# An antibody Fv against an arginine-rich face of an Rrf2 regulator

Arginine poses a double problem for a binder: its charged tip needs polar partners to replace the water it loses, while its long stem offers a surface for nonpolar packing. This site, on an Rrf2 family transcriptional regulator from unclassified Candidatus Bipolaricaulota, sets several arginines among glutamines, small residues and a glutamate, mostly on helices. Every effect on binding and every structure described here is computed, and none comes from a laboratory test.

Target sequence, possibly one domain of the protein: MWITRESGLGLLALVVLAREGRASAERIAEEYGLSAPFLRQIMGQARRAGLVESRPGRGGGYTLTRSAKEISVAQALEAFGGKPTSVACLAGVDCPLAEDCPTRPLWEWLEERIAKWLSELSLEDLAENRL

Starting Fv: VH: EVQLVQSGAEVKKPGASVKVSCKASGYTFTDDWMYWVRQAPGQGLEWIGEIDPEDGGTNFNEKFKSRATLTVDTSTSTAYLELSSLRSEDTAVYYCARGDDFYYWGQGTLVTVSS VL: DIQMTQSPSSLSASVGDRVTITCKASQNVYDVVAWFQQKPGKAPKGLIRSADTLQSGVPSRFSGSGSGTDFTLTISSLQPEDFATYYCQQSFGIVITFGQGTKVEIK

Backbone model:
């Protein structure tokens, strides 16, 4: 699934960084009523995916590793476990109807379009409300 | 100079637990995440999980999540992996590694689980 | 989980040979791939990060390339100290995964 608790909140955290330049996990957690440990877990995943870097020292926090214009929404969601597939049978889960499923072509058609749209949107687009 | 020094080899029976230590030096311990990886004899590398020494936040490979516990002691700059309900398949060399690029590794700790 | 499939699983080569090892990810991992060298009885050693960036102290005969799903490690002129097992790794996804390894042996 594209949107999970992790991918949705991960995307939110990255958009906050795009708007503000730098933020701590603690401040984002306070602002949005989230646990600070959860936000630090999210930021750890973002660091591993190459999307953020931590700033050392008191008042440190996180910054994006590149321009928000260069990070797609698809990339952000994928870093937090978002999948380009919308149904279990397209996500590689065994399905009794797999090859003969009459609705599979619809889901494939939809997934291609969703993936395209999410790849064409950037963190900057979200940060500046350009939808 | 960055060094990660791990505790010595362990021999355990099935069902027991093991706790491996990784003492860090040469950098500010809380500045980077610590990673744990294992390697069964003759096999490849398998990621177990990671911990942020700053606040104890963790992420796990789902395979280990129910049995693995990661902790840190910042006063001694030491990270710990505890693995419970050991099975013979858990026989492996266990490594700690530092940083998102896994550039620095501990020397490894052999854990042998024998029935 | 994102699977990393390495090819070949082993190869034999002579000193001076050009060696190419490939790694294929089961989904887009962008450039978030690292390469490691491991000698028997030793911890792995980082060679390449971010698909193509040489780690400090790694000889220039090592190079990495690729993005998306297809990645390559190249040793331009194999040296005696390069006989080892090589692993690719992705850290883009929630679960970090490694390739199964490629053993490079002396012919």
């Amino acid at each position: 699934m594209w949107i999970t608790r992790e991918s949705g909140l991960g995307l939110l955290a990255l958009v906050v960084l795009a708007r503000e330049g730098r933020a701590s996990a603690e401040r984002i957690a306070e602002e949005y009523g989230l646990s600070a440990p959860f936000l630090r877990q999210i930021m750890g995943q973002a660091r591993r995916a190459g999307l953020v870097e931590s700033r050392p020292g008191r008042g440190g926090g996180y910054t994006l590793t590149r321009s928000a214009k260069e990070i797609s929404v698809a990339q952000a969601l994928e870093a937090f476990g978002g999948k380009p597939t919308s149904v279990a049978c397209l996500a590689g889960v065994d399905c009794p109807l797999a090859e003969d499923c009459p609705t599979r072509p619809l889901w494939e058609w939809l997934e291609e379009r969703i993936a395209k749209w999410l790849s064409e949107l950037s963190l900057e687009d979200l940060a500046e409300n350009r939808l | 100079e960055v060094q990660l020094v791990q505790s010595g080899a362990e021999v355990k029976k099935p069902g027991a637990s093991v706790k491996v230590s990784c003492k860090a030096s040469g950098y500010t311990f809380t500045d980077d995440w610590m990673y744990w990886v294992r390697q069964a004899p003759g096999q490849g590398l398998e990621w177990i999980g990671e911990i942020d020494p700053e606040d104890g936040g963790t992420n796990f490979n789902e395979k280990f999540k129910s049995r693995a516990t990661l902790t840190v002691d910042t006063s001694t700059s030491t990270a710990y992996l505890e693995l419970s309900s050991l099975r013979s398949e858990d026989t492996a060399v266990y490594y700690c590694a530092r940083g998102d690029d896994f550039y620095y590794w501990g020397q490894g700790t052999l854990v042998t689980v024998s029935s | 989980d994102i699977q990393m499939t390495q090819s070949p699983s082993s190869l034999s080569a002579s000193v001076g040979d050009r060696v190419t090892i490939t790694c294929k990810a089961s989904q887009n991992v962008y450039d978030v791939v690292a390469w490691f060298q491991q000698k028997p009885g030793k911890a792995p050693k980082g060679l390449i990060r971010s698909a193509d960036t040489l780690q400090s102290g790694v000889p220039s005969r090592f190079s990495g390339s690729g993005s998306g799903t297809d990645f390559t490690l190249t040793i331009s002129s194999l040296q005696p100290e390069d006989f080892a097992t090589y692993y690719c790794q992705q850290s883009f996804g929630i679960v970090i995964t490694f390739g199964q390894g490629t053993k490079v042996e002396i012919k």

H: and L: mark the binder's heavy and light chains, and unprefixed residues belong to the target. Numbering is sequential along each chain rather than by an antibody scheme. Each candidate is built from, and compared with, the incumbent, the best design so far.

At the start, the heavy chain faces the stretch from R40 to R48. The light chain also meets R48 and extends over A49 and the patch from Q75 to G81.

## CDR-L1 beside Q75 and E78

For the L:Y30→F variant, predicted affinity declines sharply. The tyrosine packs against Q75 and hydrogen-bonds to E78, whereas the phenylalanine candidate has no reliable bound arrangement. Only the hydroxyl is removed, which suggests that its bond to the carboxylate matters greatly.

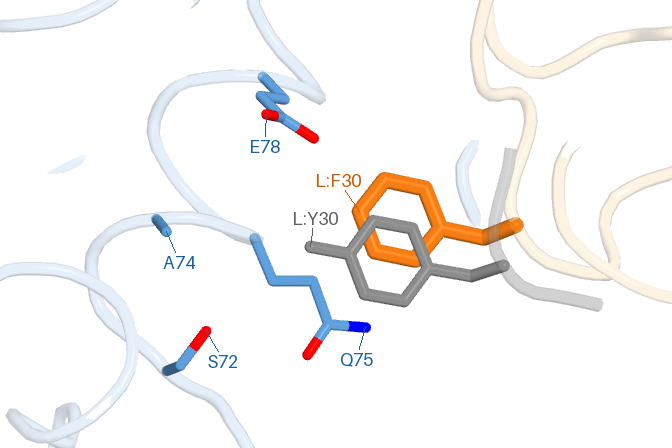
L:Y30→F near Q75 and E78, with the old side chain gray, the new one orange and target residues blue. The close-ups each come from a single predicted structure, whose polar contacts are dashed; a bond that most other predictions lack is treated as absent in the text.

Next is L:Y30→R. Predicted outcome: a large loss of affinity. Arginine could in principle pair with E78, but no convincing complex emerges. A flexible cation apparently cannot stand in for a rigid ring that lies against Q75 and positions a hydrogen-bond donor.

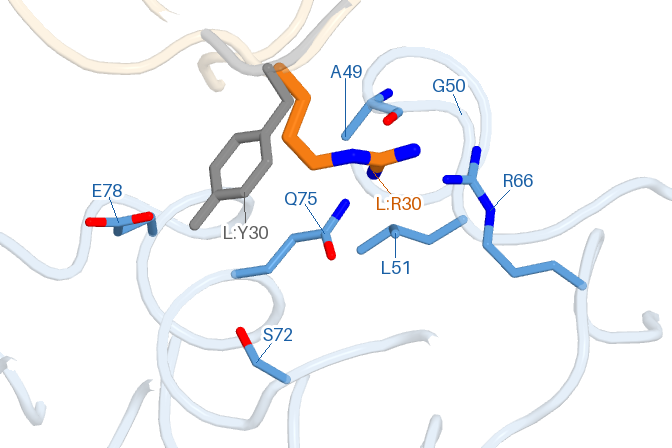
L:Y30→R overlaid on the earlier design's pose, with A49, R66, Q75 and E78.

## The heavy chain along R40 to R48

The H:D100→W variant is predicted to bind the target far worse. This CDR-H3 aspartate packs against R47 and forms a salt bridge with it. Tryptophan can stack on arginine, yet here the placement of the Fv becomes uncertain. Lost charge, added bulk or both may be responsible.

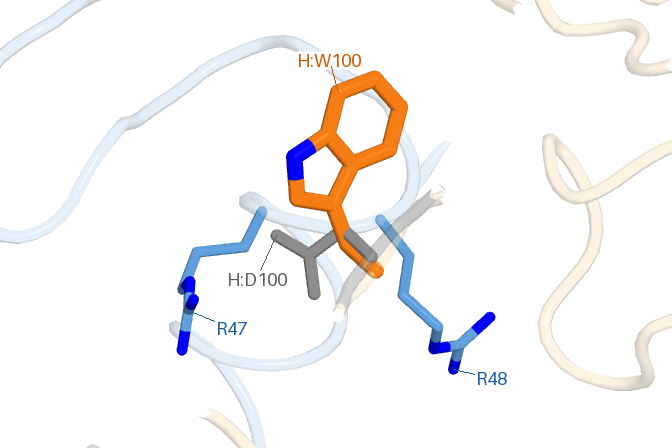
H:D100→W overlaid on the earlier design's pose, beside R47 and R48.

After H:N59→L, predicted affinity is higher. In CDR-H2, the asparagine rests against Q41, while leucine lies against Q45 and R48. A nonpolar side chain plausibly suits the carbon stems of these polar residues. Although L:I94 loses its contact with G81, this candidate becomes the incumbent.

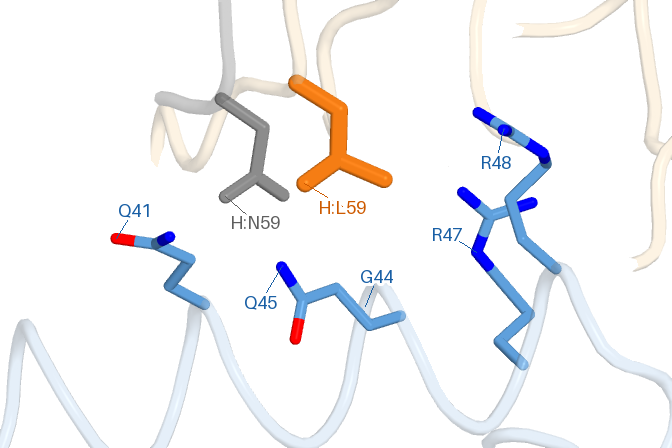
H:N59→L among Q41, Q45 and R48.

For the H:D55→E variant, computed affinity holds roughly steady. Either acid in this CDR-H2 position packs against R40 and forms a salt bridge with it, and either sits near the like charge of E26. Neighbouring H:E54 gains a contact with the target's G57, to no evident benefit. The extra methylene seems tolerated, and the incumbent keeps aspartate.

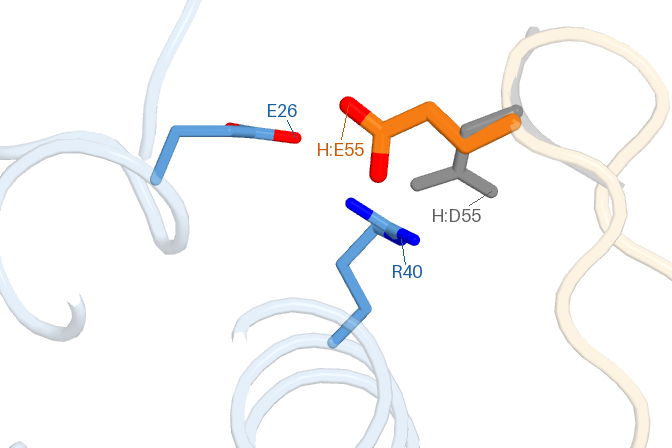
H:D55→E with R40 and E26.

The next candidate carries H:E50→W. Predicted outcome: a steep loss of affinity. In the incumbent, this CDR-H2 glutamate forms salt bridges with R47 and R48 and packs against the latter. With tryptophan, no dependable pose is found. A bulky neutral ring probably leaves the arginines short of a countercharge and may also crowd them.

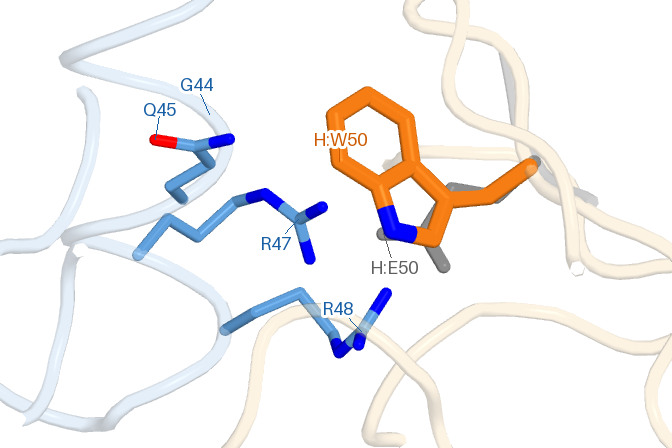
H:E50→W overlaid on the earlier design's pose, near G44, R47 and R48.

## The light chain from R48 to G81

The L:F92→E variant is expected to bind far worse. This CDR-L3 phenylalanine covers A49, Q75, E78 and A79, and the glutamate candidate does not settle into a credible complex. The replacement likely gives up a fitted nonpolar surface while bringing negative charge close to E78.

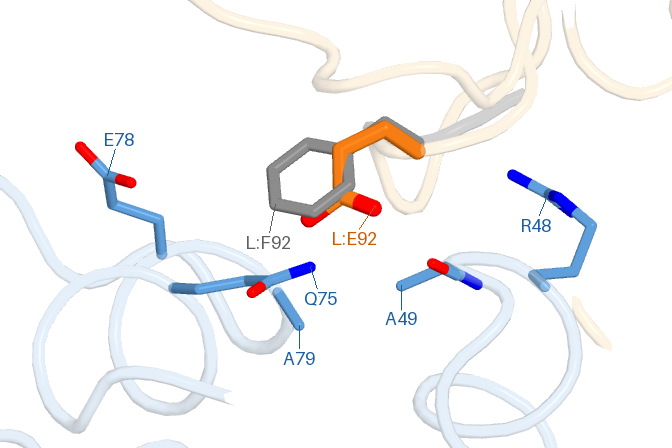
L:F92→E overlaid on the earlier design's pose, with A49, Q75, E78 and A79.

After L:I94→P, modelled affinity is higher. The incumbent's isoleucine holds R48 through a backbone hydrogen bond. Proline keeps that bond, as its carbonyl can still accept one, and restores the packing against F80 and G81 seen in the starting design. H:L59 also gains contact with G44. The ring may steady CDR-L3 in a shape that fits this surface. The new incumbent carries L:P94 alongside H:L59.

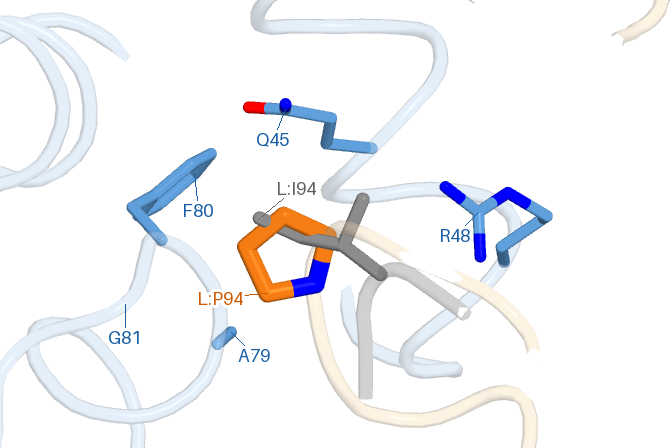
L:I94→P with R48, F80 and G81.

For the L:I96→Q variant, predicted affinity declines. Both side chains pack against R48 from CDR-L3, but with glutamine, H:E50 no longer packs against R48, nor L:Y30 against E78. Isoleucine's branched, nonpolar shape may support the arginine and the surrounding fit better than a flexible amide does.

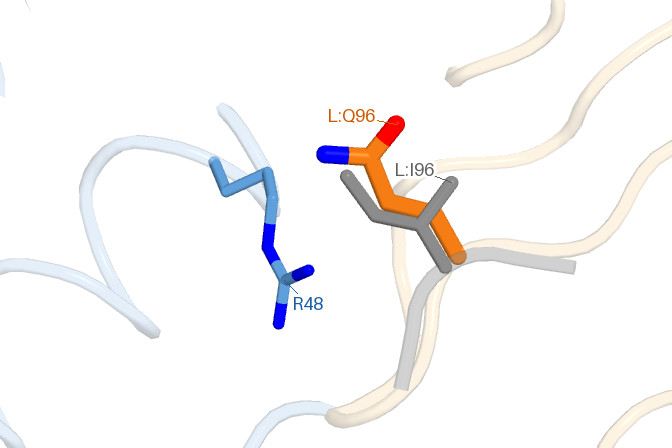
L:I96→Q beside R48.

At the same position comes L:I96→E. Predicted outcome: a large loss of affinity. An acid next to R48 looks attractive, yet isoleucine's packing gives way to a complex that cannot be placed with confidence. As with glutamine, polarity seems unwelcome here, and a charge may fare worse because H:E50 already pairs with that arginine.

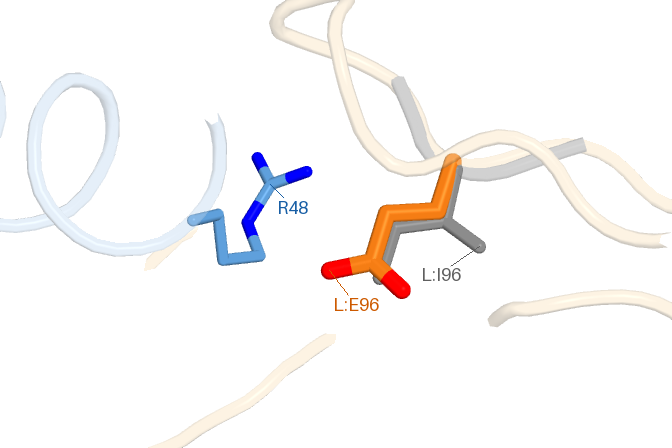
L:I96→E overlaid on the earlier design's pose, beside R48.

The L:Y30→S variant is predicted to bind much more weakly. The incumbent's tyrosine lies against Q75 and E78 and hydrogen-bonds to E78, while serine yields no trustworthy pose. Its hydroxyl is probably too close to the backbone to reach. Together with phenylalanine and arginine, this suggests that the position needs ring and hydroxyl together.

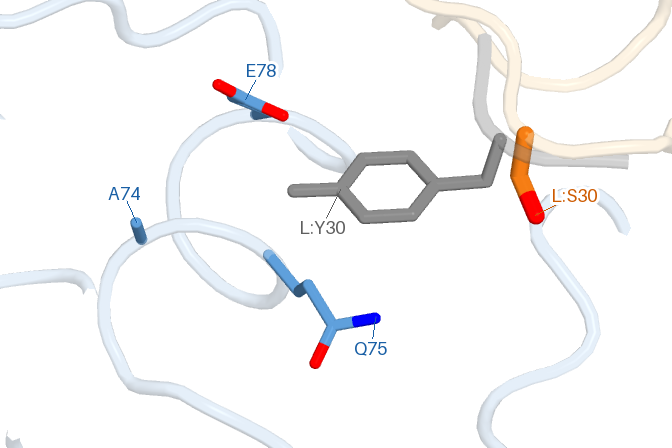
L:Y30→S near A74, Q75 and E78.

After L:F92→W, computed affinity is far lower. Phenylalanine's fit over A49, Q75, E78 and A79 is replaced by an uncertain binding arrangement, even though the side chain stays aromatic. Read with the glutamate result, this points to a space that wants a nonpolar ring of limited size.

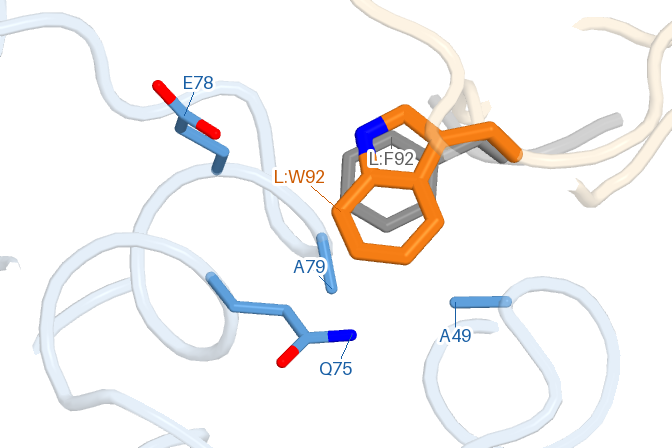
L:F92→W with A49, Q75, E78 and A79.

## CDR-H2 beside R40 and Q41

For the H:G57→T variant, predicted affinity improves. Glycine makes no consistent contact with the target, whereas threonine packs against R40 and Q41, and the backbone of adjacent H:T58 gains a hydrogen bond to Q41. A small branched side chain appears to fill unused space and may help position its neighbour. H:T57 joins H:L59 and L:P94 in the incumbent.

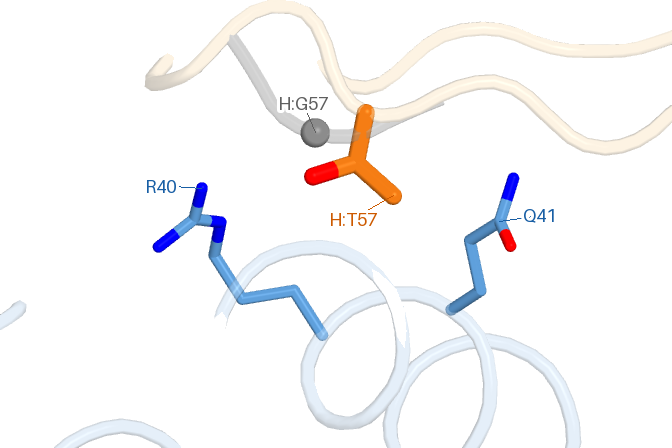
H:G57→T against R40 and Q41.

## CDR-L3 beside R48

This candidate carries L:S91→A. Predicted outcome: essentially no change in affinity. The incumbent's serine packs against R48 and hydrogen-bonds to it through its own backbone, and alanine does the same. The hydroxyl therefore seems dispensable, but removing it brings no clear gain, so serine stays.

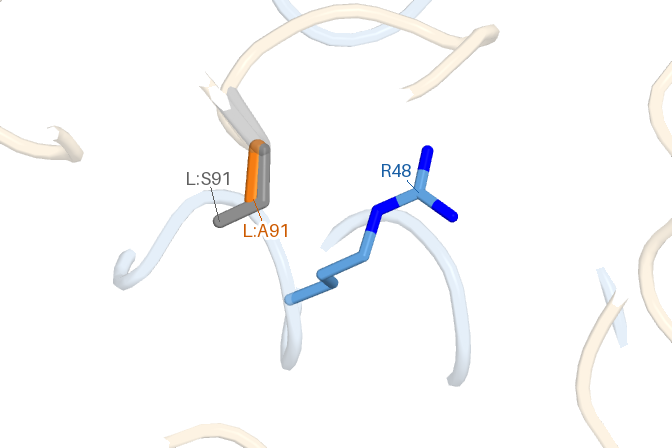
L:S91→A beside R48.

## The assembled interface

The best design combines H:N59→L + L:I94→P + H:G57→T. It has a confidently modelled interface and is predicted to bind far better than the starting Fv.

Final Fv: VH: EVQLVQSGAEVKKPGASVKVSCKASGYTFTDDWMYWVRQAPGQGLEWIGEIDPEDGTTLFNEKFKSRATLTVDTSTSTAYLELSSLRSEDTAVYYCARGDDFYYWGQGTLVTVSS VL: DIQMTQSPSSLSASVGDRVTITCKASQNVYDVVAWFQQKPGKAPKGLIRSADTLQSGVPSRFSGSGSGTDFTLTISSLQPEDFATYYCQQSFGPVITFGQGTKVEIK

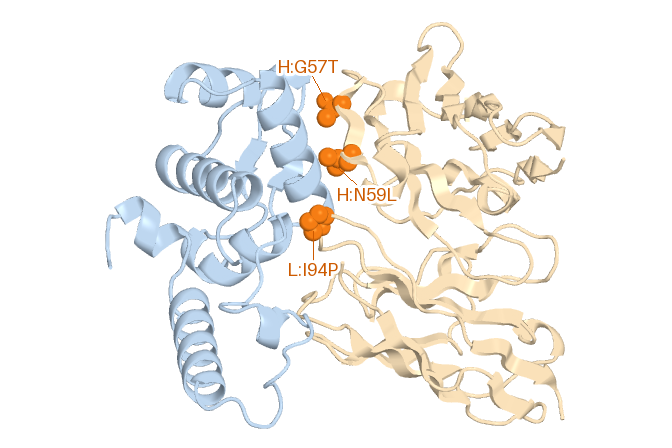
The whole final complex, with the target pale blue, the binder pale orange and side chains that differ from the start as orange spheres.

## What this target wants

The predictions favor acids facing the arginine tips: H:E50 for R47 and R48, H:D100 for R47, and either aspartate or glutamate at position H:55 for R40. R48 is also held by backbone hydrogen bonds from L:S91, L:G93 and L:P94, and flanked by nonpolar L:I96. Serine and alanine serve about equally at L:91. H:W33 lies against G44 and R47, though no candidate tests it.

On the patch around E78, the predictions favor tyrosine at L:30, with both its ring and its hydroxyl, and phenylalanine at L:92. The predicted gains come from modest side chains that add or reshape packing: H:T57 at R40 and Q41, H:L59 along Q41, G44 and Q45, and L:P94 against F80 and G81.

The predictions argue against trading H:E50 or H:D100 for tryptophan, making L:I96 polar, enlarging or charging L:F92, and keeping only part of the chemistry of L:Y30. Proximity to an arginine is not enough reason to add an acid, since some of the positions around it appear to need nonpolar shape instead.